# Nanobody mutations against a helical, acidic surface of a phage protein

The site on this phage protein poses a problem of mixed chemistry. Its helices and loops set aspartates and glutamates close beside leucines and methionines, so a binder has to cover nonpolar surface while accommodating carboxylates that are costly to strip of water. The binder here is a 118-residue nanobody. All structures and binding effects described come from computation, and none has been measured.

Target sequence: MKINTTIKIQGQEFTGIVTIDSYNIDEEYMEDFLAGEEEGIDEIRSWVDHKMGDISKVKASYKNGSLVATYSVGRGLKAEIELDYSSMATSEDMEDLDKESIEDMANELILATLEITKVEAA

Starting nanobody: QVQLVESGGGLVQPGGSLRLSCAASGFTFSDYLMNWYRQVPGQGLEWVTSILTEGLTLYADSVKGRFTVSRDNPKSTVSLQMNSLKPEDTGVYYCMARHKKYVGDKHWGQGTQVTVSS

Structure prediction before any mutation:
């Protein structure tokens, strides 16, 4: 089932499609979701969160004081963003990190601020 | 079932030290990033420090060099050593666990009061 999904990362919004397996979703929640009812929306948001956690990927690079990352969920949702790391590290700290640590830092900055603000049937 | 319990708060003079502890239960501790936040009266929550699942530590500029976070995965605890305390460090300190994958999987402790006063 294709879900039109809006996320927010550090205050910036991105929209795309997250595909979930709806076979095991209780029909009452599915009916509530399609009707725009809060309990159905909350349930589908939880399924989208789980799918995003299972398949999302983060790529990042740090150059000249800028931390740039791409957050991807399959082929349907892609967020490219320059991350504000200043609340969690100095530029001196960032320059001491290796490539794997840069990507781990970017992933934490994304997940710390990531909100699923809207889900609807696509 | 999921529980985070902070301890070690109290009253201390400026320049003093405290060690906070957060005991976790009801989840697989090693899958969670551990965080400390503080609530200053009249302000929102302020992020203080994080320790990632792989052990990377991150600090707010206001506490860097004075505070040290650590975790003990076998004991399911995270600790915050606070040195050279200032009156502006006064607040309620919260332990927070965030799943490394799922953004809806967050848990908060009830907080421990830290008061730095002459």
């Amino acid at each position: 089932m294709k879900i039109n999904t809006t996320i927010k990362i550090q205050g910036q919004e991105f929209t795309g499609i997250v595909t979930i397996d709806s076979y095991n979703i209780d029909e009452e929640y599915m009916e509530d979701f399609l009707a725009g009812e809060e309990e159905g929306i909350d349930e589908i948001r939880s399924w989208v969160d789980h799918k995003m956690g299972d398949i999302s990927k983060v790529k990042a690079s740090y150059k000249n004081g800028s931390l740039v990352a791409t957050y991807s969920v399959g082929r349907g949702l892609k967020a490219e963003i320059e991350l504000d790391y200043s609340s969690m590290a100095t530029s001196e700290d960032m320059e001491d990190l290796d490539k794997e640590s840069i990507e781990d830092m970017a992933n934490e900055l994304i997940l710390a601020t990531l909100e699923i603000t809207k889900v609807e049937a696509a | 079932q999921v529980q985070l319990v902070e301890s070690g708060g109290g009253l201390v003079q400026p320049g003093g030290s405290l060690r906070l502890s957060c005991a976790a239960s009801g989840f697989t501790f090693s899958d969670y990033l551990m965080n400390w936040y503080r609530q200053v009266p009249g302000q929102g929550l302020e992020w203080v420090t994080s320790i990632l699942t792989e052990g990377l530590t991150l600090y707010a500029d206001s506490v860097k060099g004075r505070f040290t976070v650590s975790r003990d995965n076998p004991k399911s605890t995270v600790s915050l050593q606070m040195n050279s305390l200032k009156p502006e460090d006064t607040g309620v300190y919260y332990c927070m666990a965030r799943h490394k994958k799922y953004v809806g999987d967050k848990h908060w402790g009830q907080g421990t009061q830290v008061t730095v006063s002459s």

Residues are numbered sequentially along each chain, without an antibody numbering scheme, and every mutation is in the nanobody. Each candidate is built on, and compared with, the working design, meaning the best one so far.

## The CDR loops along the helix at target Glu108

Candidate 1 carries threonine in place of Leu52, valine in place of Leu56 and tyrosine in place of Val103, and its predicted binding is weaker. In the starting design, Leu52 rests against target Glu108 and Leu56 grazes target Leu97. Val103 lies on target Leu114 and hydrogen-bonds through its backbone to target Asp49. The mutant has no reliable placement on the target, so the loss cannot be traced to one mutation.

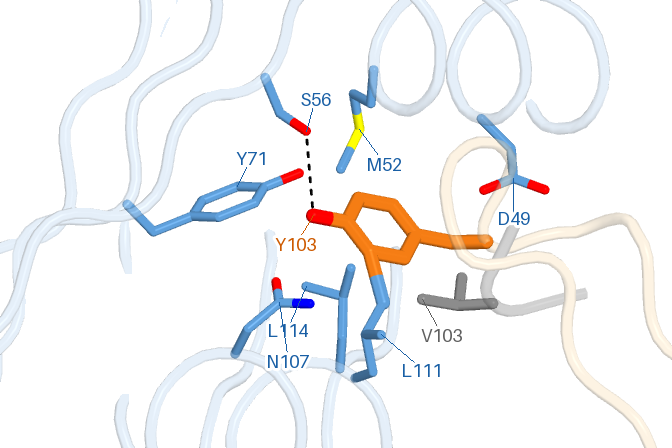
Tyrosine in place of Val103 near target Asp49, Leu111 and Leu114, with the old side chain gray, the new one orange and target residues blue. Each close-up shows one of several predicted models, with close polar atoms joined by dashes; the text follows the consensus of the predictions, so the two can differ.

Candidate 2 has tyrosine in place of Leu33, in CDR1, and computed binding goes up. Leucine only leans on target Glu108. Tyrosine keeps that contact, extends over target Asp104, and hydrogen-bonds to Asn107 and to both the side chain and backbone of Asp104. A ring tipped with a hydroxyl seems well matched to a helix that offers both packing surface and polar partners. Tyr33 joins the working design.

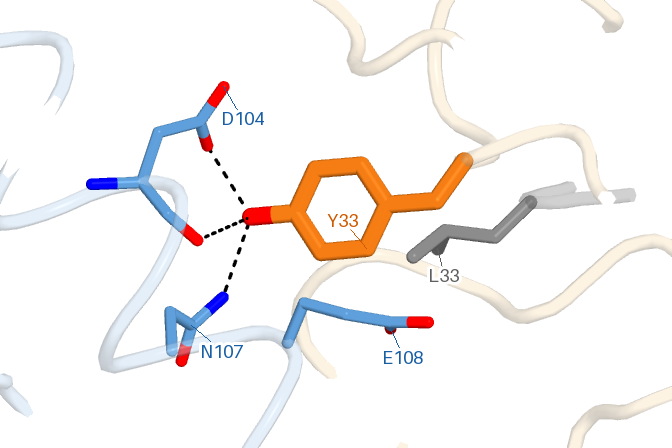
Tyrosine in place of Leu33, with target Asp104, Asn107 and Glu108.

With tyrosine in place of Leu56 and glycine in place of His99, candidate 3 is predicted to bind much more weakly. Leu56 covers target Leu97 and Met105, while His99 only brushes target Leu111. The modelled complex is too uncertain to show new contacts, though a bulky ring in CDR2 or a more flexible CDR3 could be responsible.

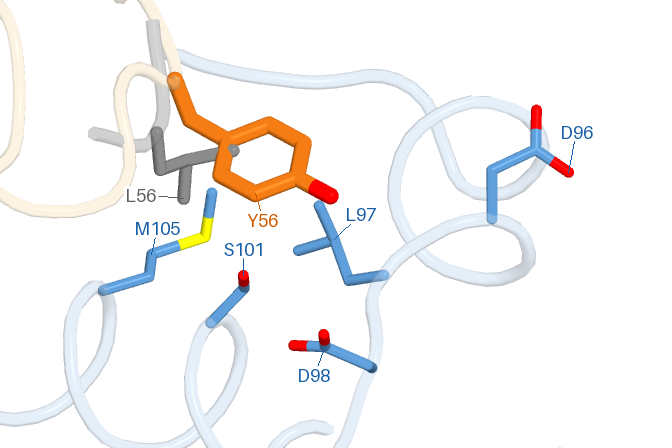
Tyrosine in place of Leu56, with target Leu97, Ser101 and Met105.

Candidate 4 puts leucine in place of Arg98 and arginine in place of Lys100, which together are predicted to stabilize the complex. Leucine gives up a salt bridge to target Glu108 but lies against that residue, Leu111 and Ala112. Arg100 retains the backbone hydrogen bond to target Asn107. Elsewhere, the nanobody's Leu52 reaches target Met105, and its Lys106 bonds to the backbone of target Ala112. Nonpolar packing may be worth more here than the ion pair, although neither mutation is tested alone. Both are carried forward.

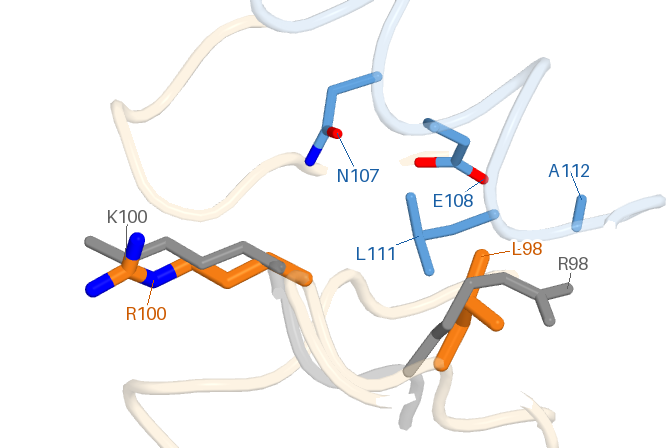
Leucine in place of Arg98 and arginine in place of Lys100, with target Asn107, Glu108, Leu111 and Ala112.

Candidate 5 has glutamine in place of Leu98 and arginine in place of Tyr102, and computed binding goes down sharply. Glutamine brings a polar amide to the patch at target Leu111 and Ala112. Arginine replaces a ring that sits on target His50 and Gly53 and bonds to target Asp54. No dependable binding geometry emerges to separate the two effects.

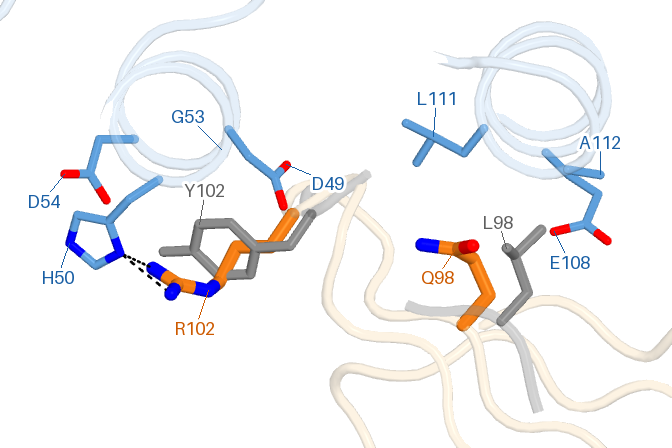
Glutamine in place of Leu98 and arginine in place of Tyr102, with target His50, Asp54, Leu111 and Ala112.

## CDR2 and its neighbors near target Met105

Phenylalanine in place of Leu58 and alanine in place of Leu98 give candidate 6 weaker predicted binding. The ring keeps leucine's contacts with target Met88 and Met105 and adds Ala89, but Ala98 makes no lasting contact with the target. The nanobody's Tyr33 also loses its packing against target Asp104, and its Leu52 leaves target Met105. The vacated space at position 98 plausibly outweighs anything the ring adds.

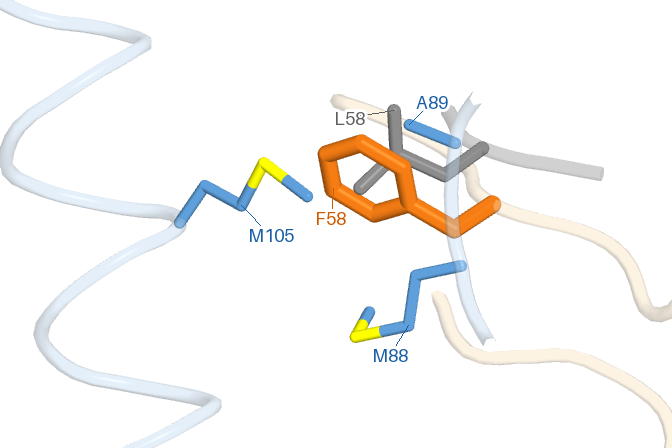
Phenylalanine in place of Leu58, with target Met88, Ala89 and Met105.

Candidate 7, with glutamine in place of Glu54 and valine in place of Leu56, leaves computed binding essentially unchanged. Glutamine removes a negative charge near target Glu100 but makes only glancing contact, and valine has less hold on target Leu97 than leucine does. The nanobody's Thr53 gains a hydrogen bond to target Asp104, and its Tyr33 settles against Asn107. Small gains and losses may cancel, and neither mutation is kept.

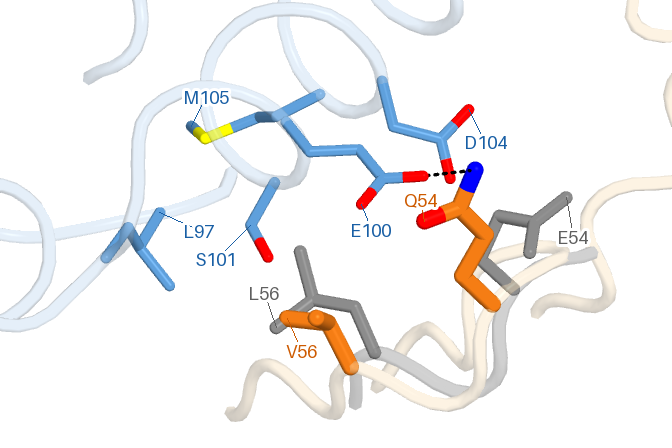
Glutamine in place of Glu54 and valine in place of Leu56, with target Leu97, Glu100, Ser101 and Asp104.

In candidate 8, isoleucine in place of Leu52 is predicted to destabilize the complex. Leucine spans target Asp104, Met105 and Glu108, whereas isoleucine misses Glu108. The nanobody's Tyr33 also loses hydrogen bonding and packing with Asp104. Because the two residues are isomers, shape is the likely cause: branching next to the backbone appears to fit this helix less well.

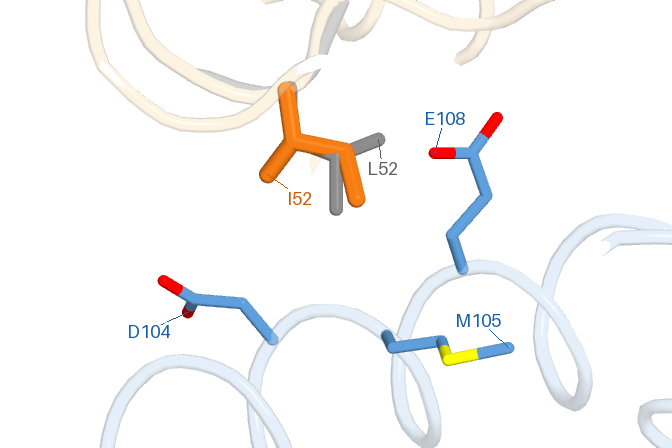
Isoleucine in place of Leu52, with target Asp104, Met105 and Glu108.

## The CDR3 tip and CDR1

Candidate 9 combines lysine in place of Tyr33 with threonine in place of Val103, and predicted binding is far weaker. Lysine could complement the acidic helix, but it lacks the ring and hydroxyl that engage target Asp104, Asn107 and Glu108. Threonine introduces a hydroxyl where valine meets target Leu114. Either could be harmful, and the complex is too poorly defined to say which.

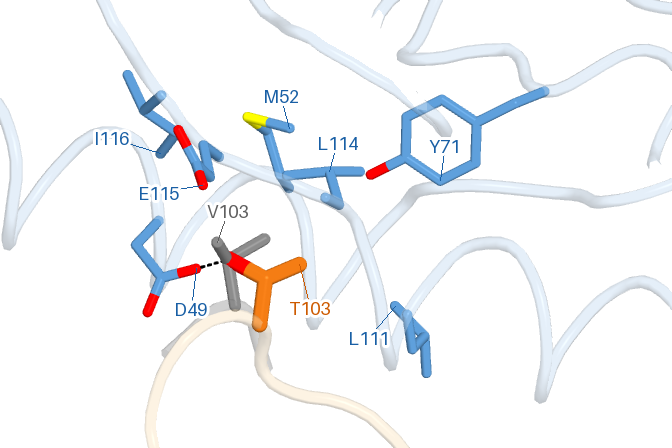
Threonine in place of Val103, with target Asp49, Leu114 and Ile116.

Candidate 10 takes valine in place of Thr53, arginine in place of Tyr102 and serine in place of Val103, and computed binding drops steeply. Position 53 skims target Asp104 both before and after. Arginine trades the ring's packing on target His50 and Gly53 for a salt bridge to target Asp54. Serine bonds to target Asp49 and touches Leu111 and Leu114, but valine's backbone bond is gone. The new polar contacts may not repay the loss of that bond and of nonpolar bulk.

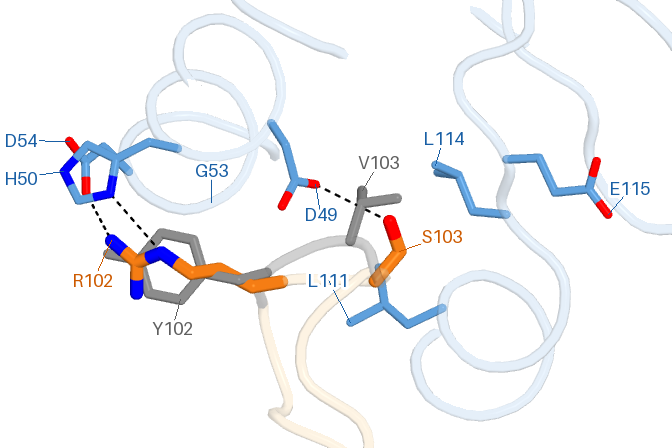
Arginine in place of Tyr102 and serine in place of Val103, with target Asp49, His50, Asp54 and Leu114.

Serine in place of Tyr33, tyrosine in place of Leu52 and threonine in place of Val103 make up candidate 11, which is predicted to destabilize the complex severely. Serine is probably too short to reproduce the bonds to target Asp104 and Asn107. Tyr52 must fit where leucine lies close against the same helix, and Thr103 makes the contact with target Leu114 more polar. These remain inferences, since the mutant finds no credible docking position.

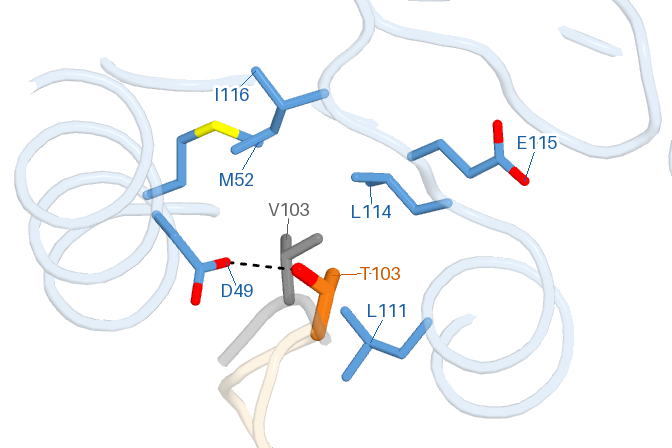
Threonine in place of Val103, with target Asp49, Met52, Leu111 and Leu114.

Candidate 12 has methionine in place of His99 and asparagine in place of Tyr102, and its predicted binding is much weaker. His99 has little contact to lose, whereas the short asparagine may be unable to cover target His50 and Gly53 as tyrosine does. The mutant's orientation is unresolved, and an effect of Met99 on loop shape is also possible.

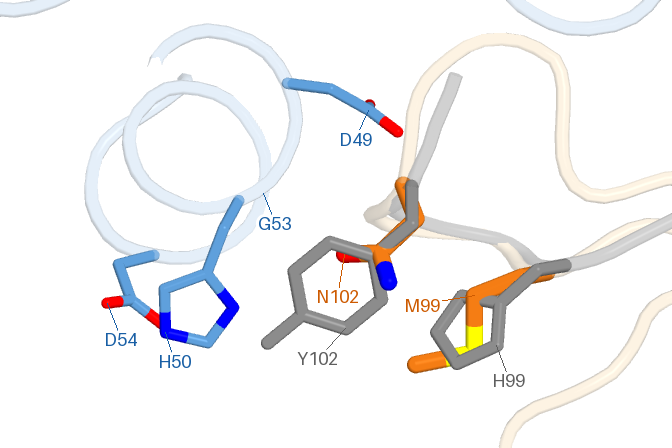
Asparagine in place of Tyr102 and methionine in place of His99, with target Asp49, His50, Gly53 and Asp54.

For candidate 13, with asparagine in place of Tyr33, serine in place of Arg100 and phenylalanine in place of Val103, computed binding goes down. Asparagine bonds to target Glu108 but forfeits tyrosine's bonds to Asp104 and Asn107. Ser100 preserves the backbone bond to target Asn107. Phenylalanine spreads across target Asp49, Met52, Leu111, Leu114 and Ile116, yet loses the backbone bond to Asp49. The nanobody's Leu52 and Lys101 also shed contacts. Broader packing at one position apparently fails to offset these losses.

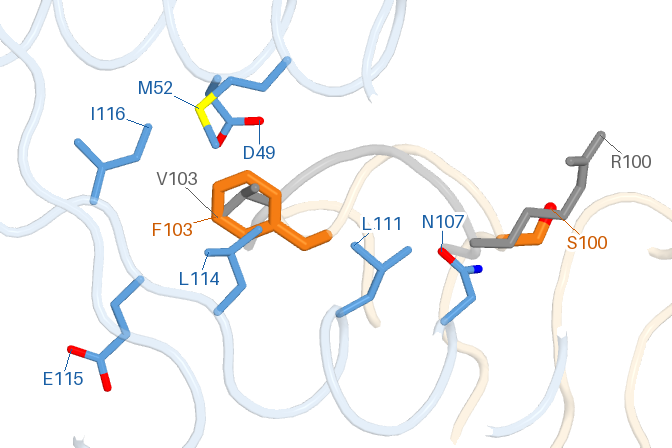
Phenylalanine in place of Val103 and serine in place of Arg100, with target Asp49, Met52, Asn107, Leu114 and Ile116.

## The polar rim around target Asp104 and His50

Candidate 14 has serine in place of Glu54 and arginine in place of Tyr102, and predicted binding is stronger. Serine removes the like charge near target Glu100 and nestles against target Asp104, bonding through both backbone and side chain. Arginine lies against target His50 and bonds to it, giving up tyrosine's contacts with target Gly53 and Asp54. The nanobody's Lys101 gains a bond to the backbone of target Ser56, and its Val103 packs against target Asp49.

Arg102 also appears in candidates 5 and 10, so its value may depend on keeping Leu98 and Val103, or Ser54 may supply the gain. The working design takes both mutations.

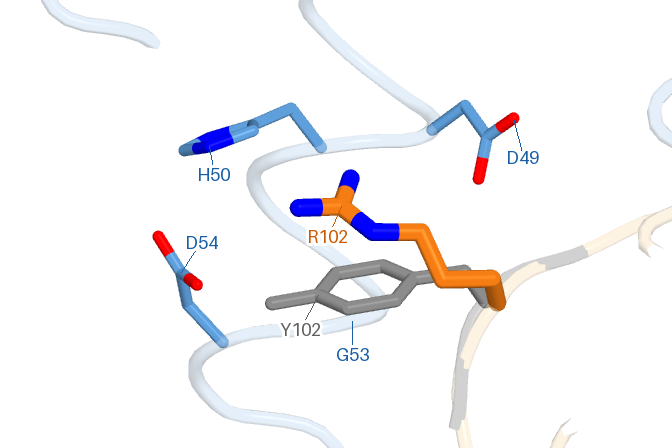
Arginine in place of Tyr102, with target Asp49, His50, Gly53 and Asp54.

Candidate 15 pairs threonine in place of Tyr33 with glutamine in place of Asn35, and computed binding falls a long way. Glutamine reaches target Glu108 with a hydrogen bond, where asparagine only brushes it. Threonine, however, keeps just the Glu108 contact and abandons target Asp104 and Asn107. The nanobody's Leu52, Ser54 and Leu98 also lose contacts, suggesting that Tyr33 helps seat its neighbors.

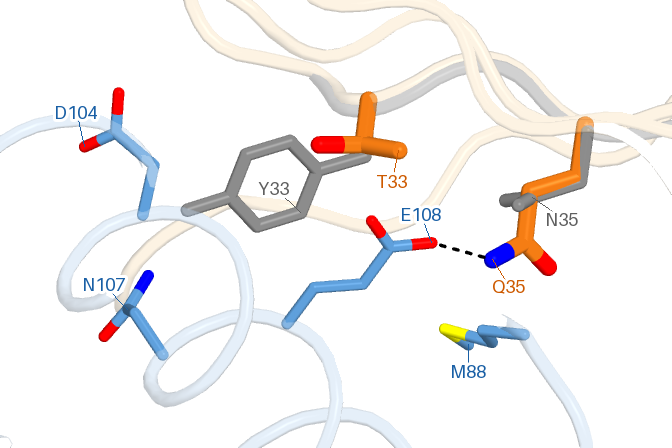
Threonine in place of Tyr33 and glutamine in place of Asn35, with target Asp104, Asn107 and Glu108.

With glycine in place of Asn35 and histidine in place of Leu56, candidate 16 shows far weaker predicted binding. Glycine loses a faint contact with target Glu108, and histidine stays on target Leu97 but leaves Ser101. The nanobody's Thr53 gains a backbone bond to target Asp104. These modest changes do not explain so large a drop.

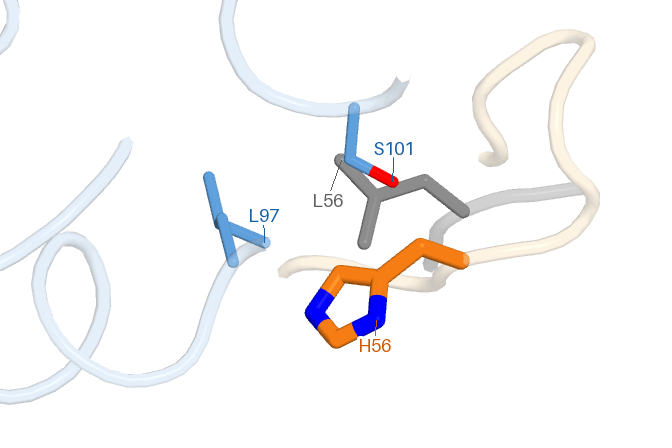
Histidine in place of Leu56, with target Leu97 and Ser101.

## The surface from target Asn107 to Ile116

Candidate 17 puts leucine in place of Tyr33 and arginine in place of Leu98, a pair predicted to destabilize the complex greatly. Both are the starting residues. Leucine cannot supply tyrosine's hydrogen bonds to target Asp104 and Asn107, and arginine returns a charge to the patch at target Leu111 and Ala112. No trustworthy arrangement of the two proteins results.

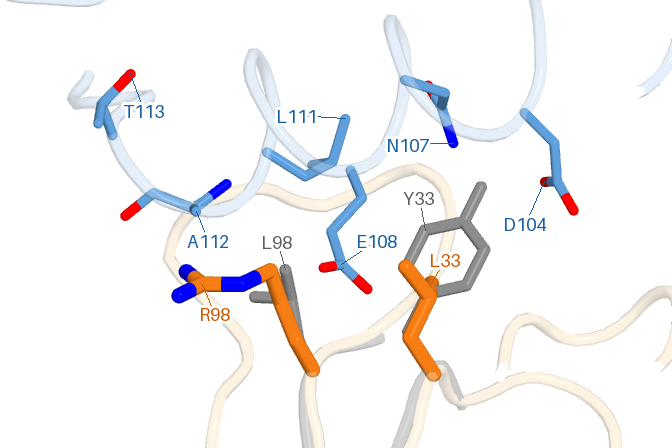
Leucine in place of Tyr33 and arginine in place of Leu98, overlaid on the working design's pose, with target Asp104, Glu108 and Leu111.

Candidate 18 has leucine in place of Tyr33, arginine in place of Leu98 and lysine in place of Arg100, and computed binding again goes down sharply. Position 100 bonds to target Asn107 through its backbone, which lysine could also do, but the placement remains uncertain. Only Ser54 and Arg102 now differ from the starting design, so their joint benefit seems to depend on the earlier mutations.

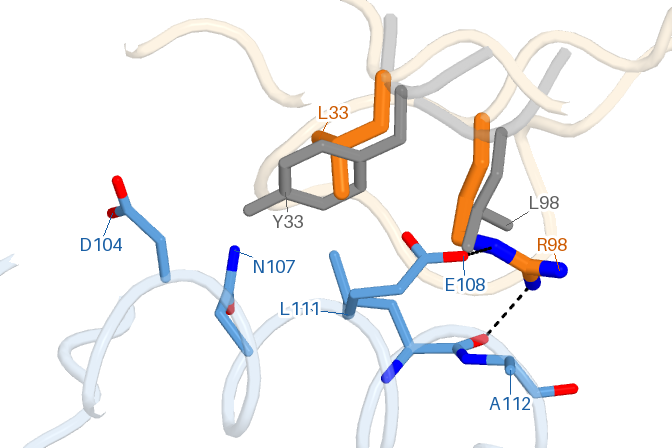
Arginine in place of Leu98 and leucine in place of Tyr33, with target Asp104, Asn107, Glu108 and Ala112.

Candidate 19 carries asparagine in place of Ser50, isoleucine in place of Val103 and proline in place of Asp105, and computed binding goes up. Asparagine turns a marginal contact with target Glu108 into a hydrogen bond. Isoleucine preserves the backbone bond to target Asp49 and the packing on Asp49, Leu114 and Ile116, though not on Glu115. Position 105 has no persistent target contact either way, but proline may stiffen CDR3 and removes a negative charge near an acidic protein. The nanobody's Leu56 slips off target Leu97, and its Leu98 off Glu108. All three mutations are kept, with their separate contributions unknown.

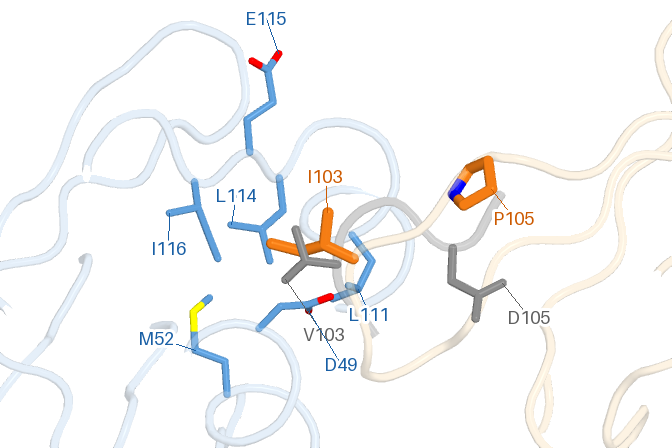
Isoleucine in place of Val103 and proline in place of Asp105, with target Asp49, Leu114 and Ile116.

## The assembled interface

Candidate 19 is the best design overall, with a well-defined modelled interface and much stronger predicted binding than the starting nanobody. It carries Tyr33, Asn50, Ser54, Leu98, Arg100, Arg102, Ile103 and Pro105.

Final nanobody: QVQLVESGGGLVQPGGSLRLSCAASGFTFSDYYMNWYRQVPGQGLEWVTNILTSGLTLYADSVKGRFTVSRDNPKSTVSLQMNSLKPEDTGVYYCMALHRKRIGPKHWGQGTQVTVSS

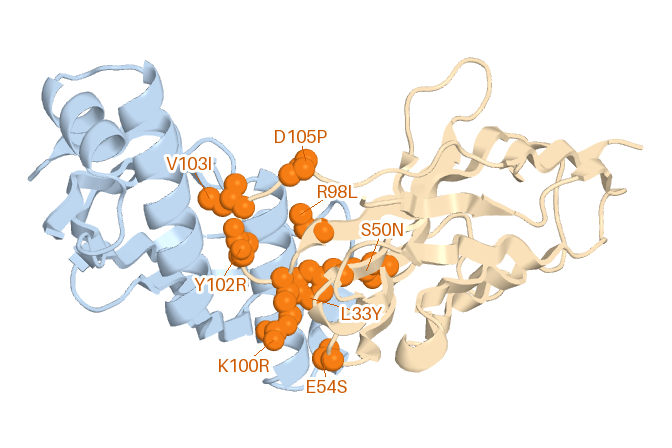
The final complex, with the target pale blue, the nanobody pale orange and side chains that differ from the start as orange spheres.

The predictions favor a binder that meets the target's acidic helix with neutral hydrogen-bond donors. Tyrosine at nanobody position 33, engaging target Asp104 and Asn107, has the clearest support: it improves computed binding alone, and every candidate that replaces it fares worse. Serine at 54 and asparagines at 35 and 50 extend this network to target Asp104 and Glu108.

For packing, the predictions favor leucine at 52 against target Met105 and Glu108, leucine at 98 over target Leu111 and Ala112, and valine or isoleucine at 103 beside target Leu114. The nanobody's backbone bonds from 100 to target Asn107 and from 103 to target Asp49 appear worth preserving. So do the contacts of its Trp47 and Leu58 with target methionines, and the salt bridge from its Lys64 to target Asp93. Arginine at 102, facing target His50, is favored only in some combinations.

The predictions argue against isoleucine at 52. Less firmly, because the mutations come in groups, they also disfavor small or polar residues at 98, polar or aromatic residues at 103, aromatic rings at 56, and a carboxylate at 54 facing target Glu100.